# Reading a minibinder interface on a HicB-like antitoxin

A tryptophan sits on a strand of the target, a HicB-like antitoxin domain-containing protein, offering its broad ring to a partner. The site around it takes in neighbouring strand residues, a proline-containing loop and a helix bearing aromatic side chains. A 91-residue minibinder meets this surface with its first two helices.

Target sequence: MRKKYNIVIEPGEDGWYVVTVPALPGCITQGKTVEEAESNAKEAIEAYLESFIRHNKKVPDQDHVSIRKIAVEV

Starting binder: SEEDSNIYLFMLLLALAIKSMENAVAEGKAAAFKKAYQKQLVKILEWFSGTPAIGEIAKEYKEKIENAKTLEEVIEIGEEIYQKLAEYLAQ

Co-folded model of the target and the binder:
Amino acid sequence: MRKKYNIVIEPGEDGWYVVTVPALPGCITQGKTVEEAESNAKEAIEAYLESFIRHNKKVPDQDHVSIRKIAVEV
Amino acid sequence: SEEDSNIYLFMLLLALAIKSMENAVAEGKAAAFKKAYQKQLVKILEWFSGTPAIGEIAKEYKEKIENAKTLEEVIEIGEEIYQKLAEYLAQ
């Protein structure tokens, strides 16, 4: 079964990228390019979810986290 | 038990975070990523804090994590948490 998770990719100060996964607290990795960061994030997510499966826990769904845009005046 | 199962799960996720931090140190990115790792470690600690043994860890270690001056210190704190929970489970 395929699961989908939003990732957040941010450039670091030295041109590297850090990736976090809002629905998976503590799931964080990095890469030299966006493509490498995405690939590393996939592997990190898979390892994270495997820990839940190994302990017969329901994997967290993306749906427990909302990502929204809010317009503000500046 | 359910508590022990939650503790084992948390310890596995903590080990993954420690490995990710070790990779950041090995790549020379410790300073650049320290704050991101501190934040993530606090998040997972709080997420599991409903489990009593982890709740006690959160009370003792949250400020230590937040006040760490280097990523290497965050790693050491993570390892200490891991060891304390391993000792708890061995009782």
């Amino acid at each position: 079964m395929r699961k989908k998770y939003n990732i957040v990719i941010e450039p670091g100060e030295d041109g590297w990228y850090v990736v976090t996964v809002p629905a998976l607290p503590g799931c964080i990795t990095q890469g030299k390019t966006v493509e490498e960061a995405e690939s590393n994030a996939k592997e990190a997510i898979e390892a994270y979810l495997e820990s839940f499966i190994r302990h017969n826990k329901k994997v967290p769904d993306q749906d427990h986290v909302s990502i929204r845009k809010i317009a503000v005046e500046v | 038990s359910e508590e022990d199962s939650n503790i084992y799960l948390f310890m596995l996720l903590l080990a993954l975070a420690i490995k990710s931090m070790e990779n950041a140190v090995a790549e020379g990115k410790a300073a650049a990523f320290k704050k991101a790792y501190q934040k993530q470690l606090v998040k997972i600690l709080e997420w599991f804090s409903g489990t009593p043994a982890i709740g006690e860890i959160a009370k003792e270690y949250k400020e230590k994590i937040e006040n760490a001056k280097t990523l290497e210190e965050v790693i050491e704190i993570g390892e200490e948490i891991y060891q304390k929970l391993a000792e708890y489970l061995a009782q």

The structures and binding effects here are all computed, so read them as plausible estimates rather than measurements. Every change is made in the binder, and each mutant is compared with the baseline, the best design up to that point.

## 1. Lys29Ala

True or false: the Lys29Ala mutant and the starting design bind about equally?

Prediction: True, about equally.

Lys29, on binder helix 2, lies against target Asp14 and Trp16 and forms a salt bridge with the aspartate. Alanine keeps only the tryptophan contact. The charge pair apparently adds little, as is common when water competes for both partners. The baseline stays.

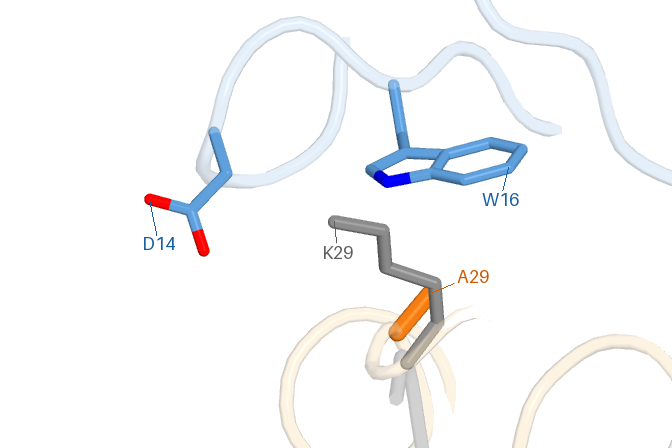
Lys29Ala beside target Asp14 and Trp16, with the old side chain in gray, the new one in orange and target residues in blue. Here and below, any dashes link polar atoms that lie close in one sampled model; a bond that most other predictions lack is treated as absent in the text.

## 2. Ser5Asn/Trp47Ile

Is Ser5Asn/Trp47Ile affinity-enhancing, affinity-reducing or affinity-neutral?

Prediction: Strongly affinity-reducing.

In the baseline, Ser5 on helix 1 only grazes target His55 and Lys57, while Trp47 on helix 2 rests against target Pro25, Tyr48, Phe52 and Pro60. The mutant cannot be placed reliably on the target. Losing the large ring is a plausible cause, but this pair alone cannot separate the changes. Neither is kept.

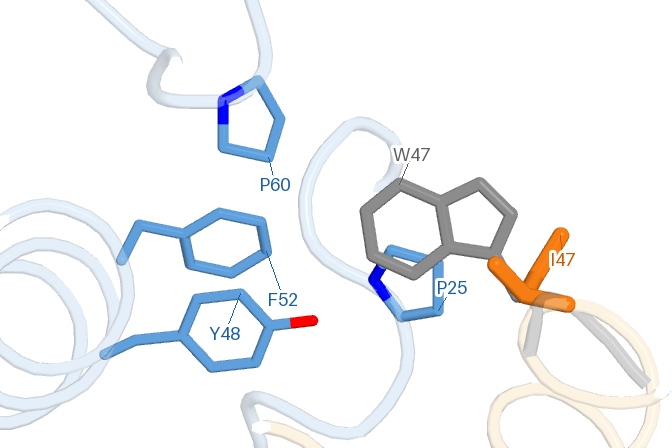
Trp47Ile with target Pro25, Tyr48, Phe52 and Pro60.

## 3. Gln40Tyr

What would you expect from Gln40Tyr?

Prediction: Much weaker binding, most likely.

Gln40, on binder helix 2, fits against target Thr20, Gly26 and Ile28 and hydrogen-bonds to the Gly26 backbone. With tyrosine, no trustworthy bound arrangement emerges. A rigid ring probably cannot reproduce the fit and bonding of the slender amide, so glutamine stays.

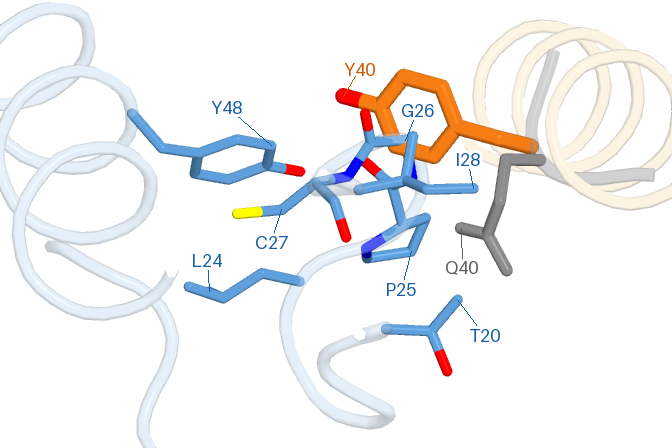
Gln40Tyr, superimposed on the earlier design's pose, near target Thr20, Gly26 and Ile28.

## 4. Ile44Leu

How does Ile44Leu alter the way the binder recognises the target?

Prediction: Recognition improves.

From binder helix 2, both side chains touch target Pro25, so the contacts alone do not explain the gain. Leucine branches farther from the backbone, which may suit the helix or give a snugger hydrophobic fit against the proline. This mutant becomes the baseline.

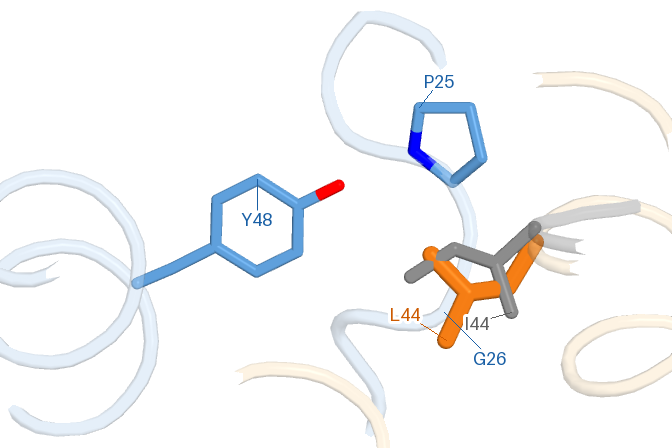
Ile44Leu with target Pro25, Gly26 and Tyr48.

## 5. Leu9His

How would you characterise the impact of Leu9His on the bound state?

Prediction: The bound state is greatly destabilised.

Leu9, on binder helix 1, nestles against target Ser51, Phe52 and Lys57. Histidine keeps those neighbours, hydrogen-bonds to Ser51 and Lys57, and adds packing and a backbone hydrogen bond with target His55. Elsewhere, though, binder Glu2 loses its salt bridge to Lys57, and binder Tyr8 and Leu13 lose contact with His55 and Phe52, respectively. The new polar bonds seem a poor trade for the disturbed packing. Leucine stays.

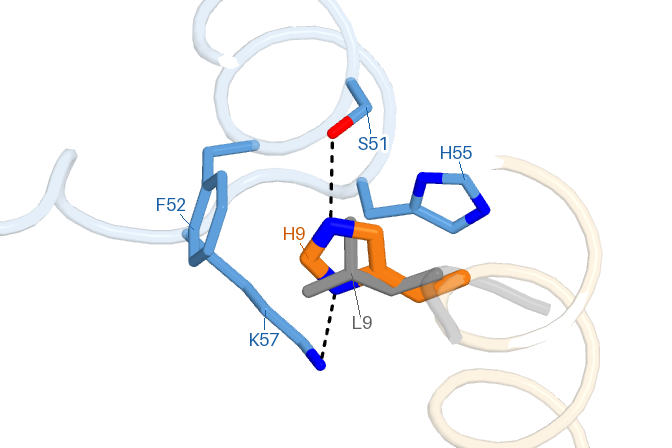
Leu9His among target Ser51, Phe52, His55 and Lys57.

## 6. Tyr8Glu/Glu27Ser

True or false: the Tyr8Glu/Glu27Ser mutant binds about as well as the baseline?

Prediction: False; the mutant binds better.

Both positions lie on binder helix 1 and keep their partners, position 8 touching target His55 and position 27 touching target Trp16. The contacts offer no clear explanation, and neither change can take the credit alone. Both are carried forward.

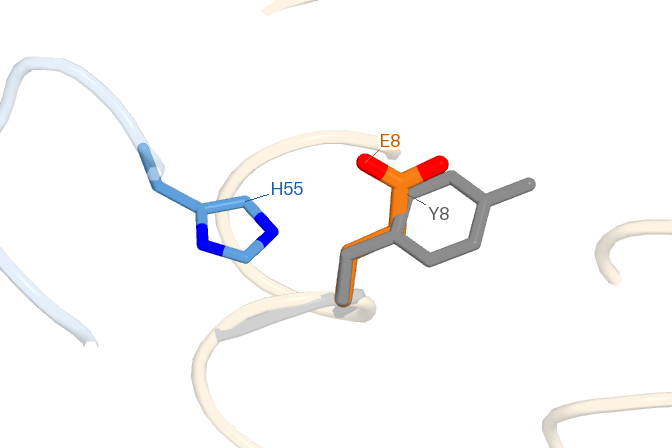
Tyr8Glu beside target His55.

## 7. Tyr88Lys

Would you class Tyr88Lys as enhancing, reducing or neutral for affinity?

Prediction: Affinity-neutral.

Position 88 sits on binder helix 4, where neither tyrosine nor lysine makes lasting contact with the target. That presumably explains why swapping a ring for a charge matters so little. The baseline stays.

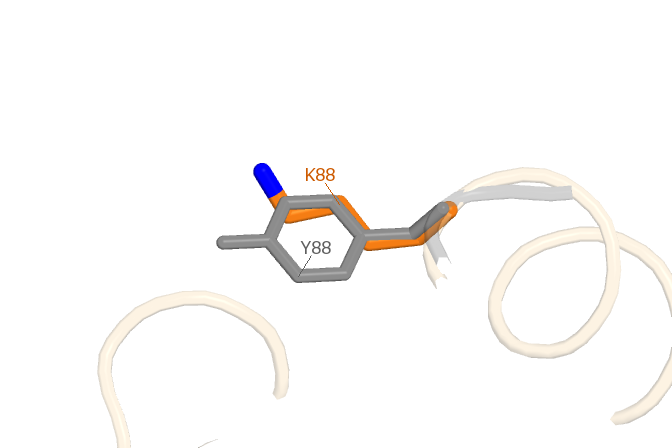
Tyr88Lys, with no target residue near enough to be drawn.

## 8. Trp47Met

What should happen to binding with Trp47Met?

Prediction: Expect roughly unchanged binding.

Methionine retains the tryptophan's contacts with target Pro25 and Phe52 but gives up Tyr48 and Pro60. A long, flexible hydrophobic chain seems to cover enough of this patch without an aromatic ring. With no clear gain, the baseline keeps Trp47.

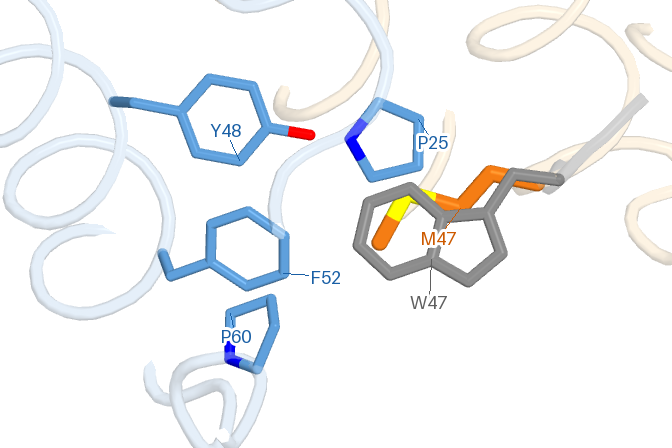
Trp47Met facing target Pro25, Tyr48, Phe52 and Pro60.

## 9. Trp47Ile

How does Trp47Ile on its own affect recognition of the target?

Prediction: Recognition worsens sharply.

Isoleucine touches only target Pro25, losing Tyr48, Phe52 and Pro60. The comparison with methionine suggests that reaching Phe52 matters, and that this shorter, beta-branched side chain cannot manage it. The change could also account for the result of mutant 2 without help from Ser5Asn. It is dropped.

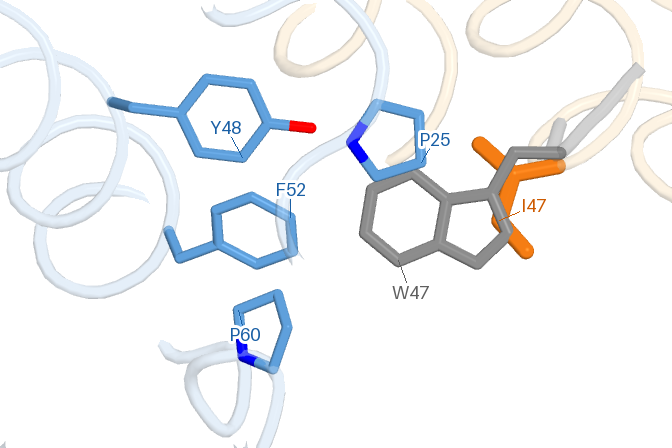
Trp47Ile near target Pro25, Tyr48, Phe52 and Pro60.

## 10. Tyr37Phe

What does Tyr37Phe do to the bound state?

Prediction: The bound state is about as stable as before.

Tyr37, on binder helix 2, leans on target Ile28 and hydrogen-bonds to target Gln30. Phenylalanine lacks the hydroxyl and loses that bond but preserves the packing. The bond therefore looks dispensable. The baseline keeps tyrosine.

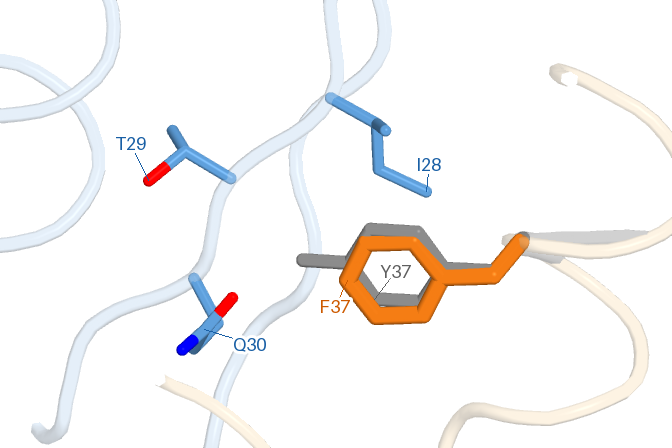
Tyr37Phe alongside target Ile28, Thr29 and Gln30.

## 11. Leu12Ser

True or false: Leu12Ser leaves binding about where it is?

Prediction: False; the mutant binds better.

Leu12, on binder helix 1, lies against Ser51, Arg54 and His55 of the target helix. Serine replaces that packing with a hydrogen bond to Ser51. Meanwhile, target His55 gains contact with binder Leu9 and loses its packing against binder Glu8. A small polar residue may suit these polar neighbours and let the helices settle together differently. Ser12 joins the baseline.

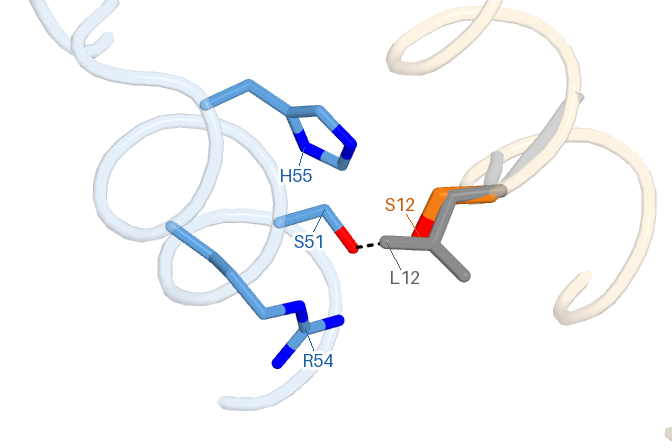
Leu12Ser with target Ser51, Arg54 and His55.

## 12. Glu2Asp/Leu44Lys

Does Glu2Asp/Leu44Lys enhance affinity, reduce it or leave it alone?

Prediction: It reduces affinity greatly.

Position 2, on binder helix 1, merely brushes target Lys57 with either acid. At position 44, lysine contacts target Gly26 in place of Pro25, and binder Lys29 also stops packing against target Asp14. Putting a charge where leucine covered the proline is the likelier problem, although neither change is tested alone. Both are dropped.

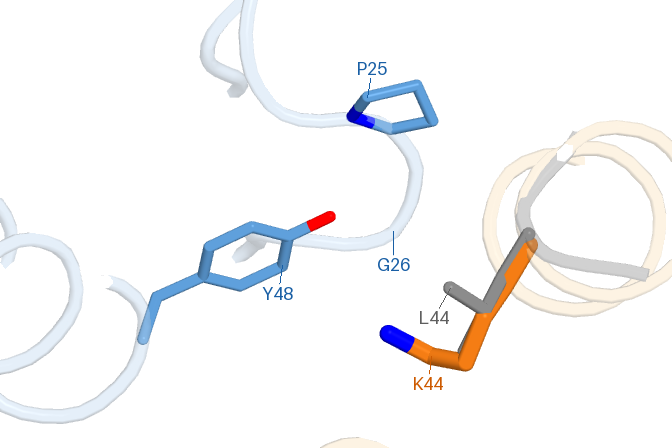
Leu44Lys near target Pro25, Gly26 and Tyr48.

## 13. Glu2Leu

What would you expect if the binder carried Glu2Leu?

Prediction: Binding stays roughly the same.

Binder Glu2 forms a salt bridge with target Lys57 in the starting design but hardly reaches it in the current baseline. Leucine is just as peripheral, which probably explains why the charge is expendable. The baseline stays.

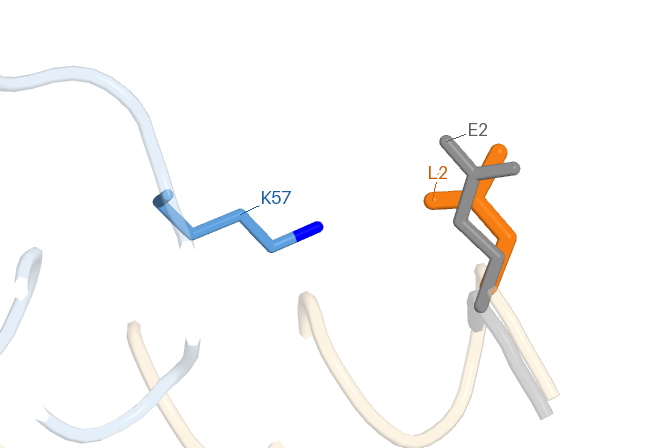
Glu2Leu near target Lys57.

## 14. Gln40Val

How does recognition respond to Gln40Val?

Prediction: Recognition worsens.

The baseline's Gln40 contacts target Thr20 and Ile28 and hydrogen-bonds to the backbone of target Gly26. Valine touches Gly26 and Ile28 but loses Thr20 and the bond, while binder Trp47 loses contact with target Tyr48. Taken with the tyrosine mutant, this suggests that glutamine's reach and polar tip suit the spot. Glutamine stays.

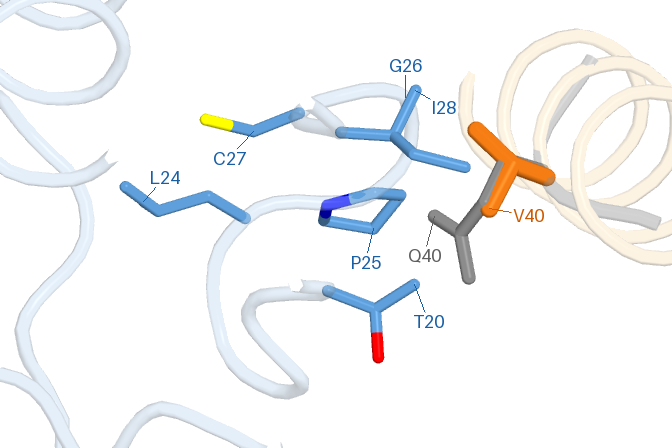
Gln40Val with target Thr20 and the stretch from Leu24 to Ile28.

## 15. Leu13Gln/Phe33Leu

How does the bound state fare with Leu13Gln/Phe33Leu?

Prediction: It is severely destabilised.

Leu13, on binder helix 1, meets target Tyr48 and Phe52. Glutamine keeps Tyr48 and hydrogen-bonds to its backbone, but loses Phe52. Phe33, on binder helix 2, spans target Trp16, Tyr17, Val18 and Gln30, whereas leucine reaches only Val18 and Gln30. Binder Ser12 also loses its bond to target Ser51, and binder Ser27 its contact with Trp16. Both changes thin the packing against aromatic residues, so either or both could be responsible. Neither is kept.

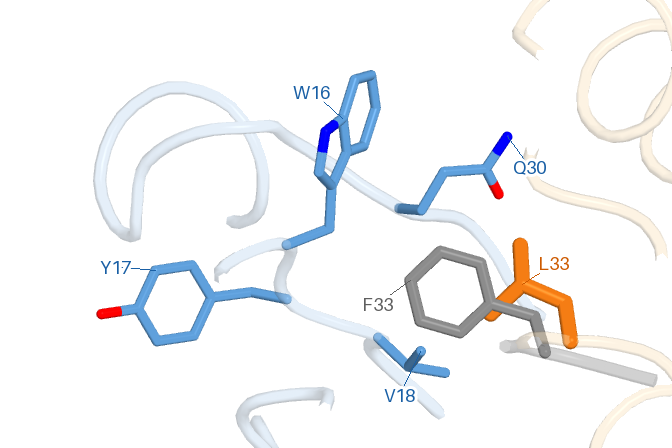
Phe33Leu with target Trp16, Tyr17, Val18 and Gln30.

## 16. Asn23Arg

True or false: the Asn23Arg mutant and the baseline bind about equally?

Prediction: True, about equally.

Asn23, on binder helix 1, skims target Gln30. Arginine also extends toward target Thr29, but both contacts are faint, so its length and charge seem to find little use. The baseline stays.

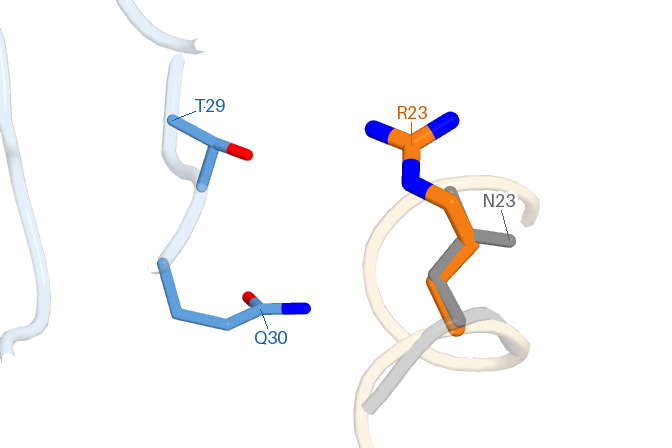
Asn23Arg near target Thr29 and Gln30.

## 17. Glu8Gln

Which describes Glu8Gln: affinity-enhancing, affinity-reducing or affinity-neutral?

Prediction: Affinity-neutral.

Both side chains only graze target His55. Elsewhere, binder Ala32 gains contact with target Glu13, and binder Ser12 loses its hydrogen bond to target Ser51. A negative charge at position 8 appears unnecessary, and the benefit of Ser12 may owe something to its small size, beyond that bond. Glu8 stays.

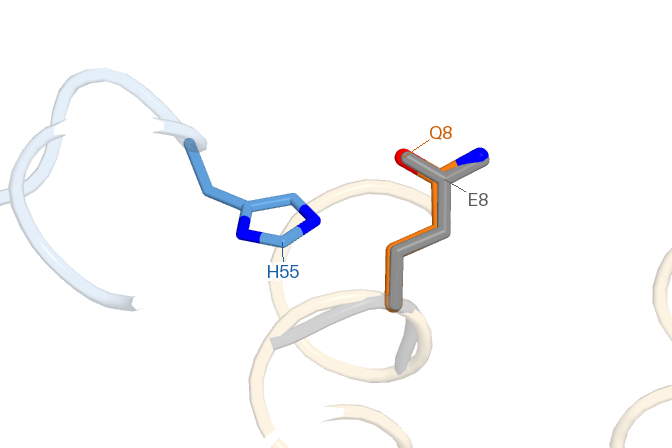
Glu8Gln beside target His55.

## 18. Ala32Lys

What would you expect Ala32Lys to do to binding?

Prediction: Expect little difference.

Ala32, on binder helix 2, sits just within reach of target Asp14. Lysine approaches both Glu13 and Asp14 of the target but forms no salt bridge. Simply being near opposite charges seems insufficient, and the change is not carried forward.

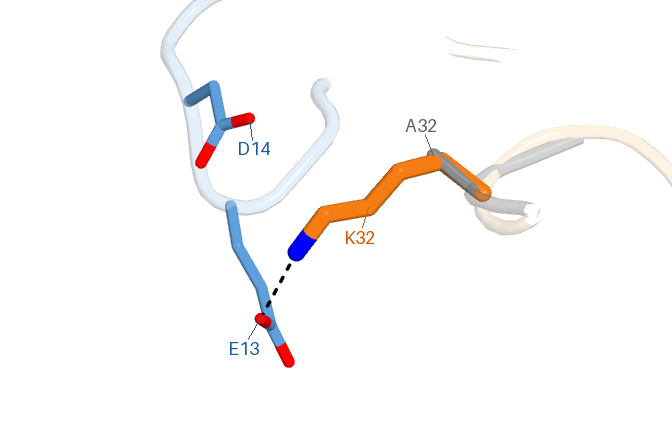
Ala32Lys near target Glu13 and Asp14.

## The resulting design

The best design overall is mutant 11, which carries Tyr8Glu/Leu12Ser/Glu27Ser/Ile44Leu relative to the start. It is predicted to bind far better than the starting design, and its interface is modelled with confidence.

Final binder: SEEDSNIELFMSLLALAIKSMENAVASGKAAAFKKAYQKQLVKLLEWFSGTPAIGEIAKEYKEKIENAKTLEEVIEIGEEIYQKLAEYLAQ

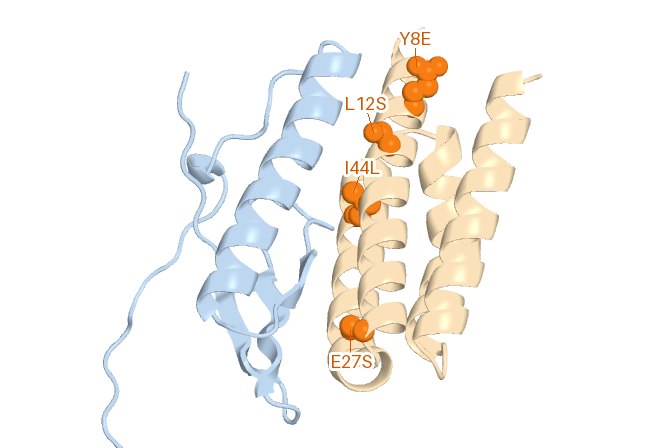
The whole final complex, with the target in pale blue, the binder in pale orange and side chains that differ from the start as orange spheres.

## What this target wants from a binder

On binder helix 1, the predictions favour hydrophobic Leu9 and Leu13 against target Phe52 and its neighbours, with a small serine at position 12 facing target Ser51. Glu8 and Ser27 are favoured as a pair, though glutamine serves equally at position 8. Binder Asn6, Leu16 and Ser20 also contact the target, but their importance is untested.

On binder helix 2, they favour Gln40 bonding to the backbone of target Gly26, leucine at 44 against target Pro25, and tryptophan or methionine at 47, long enough to reach target Phe52. Aromatic rings at binder positions 33 and 37 cover the target's strands, although the evidence for Phe33, like that for Leu13, comes from a double mutant.

The predictions argue against histidine at binder position 9, tyrosine or valine at 40, isoleucine at 47 and probably lysine at 44. Changing the charge at binder positions 2, 23, 29 or 32 makes little computed difference. Overall, they favour preserving well-fitted hydrophobic contacts over adding polar bonds at their expense.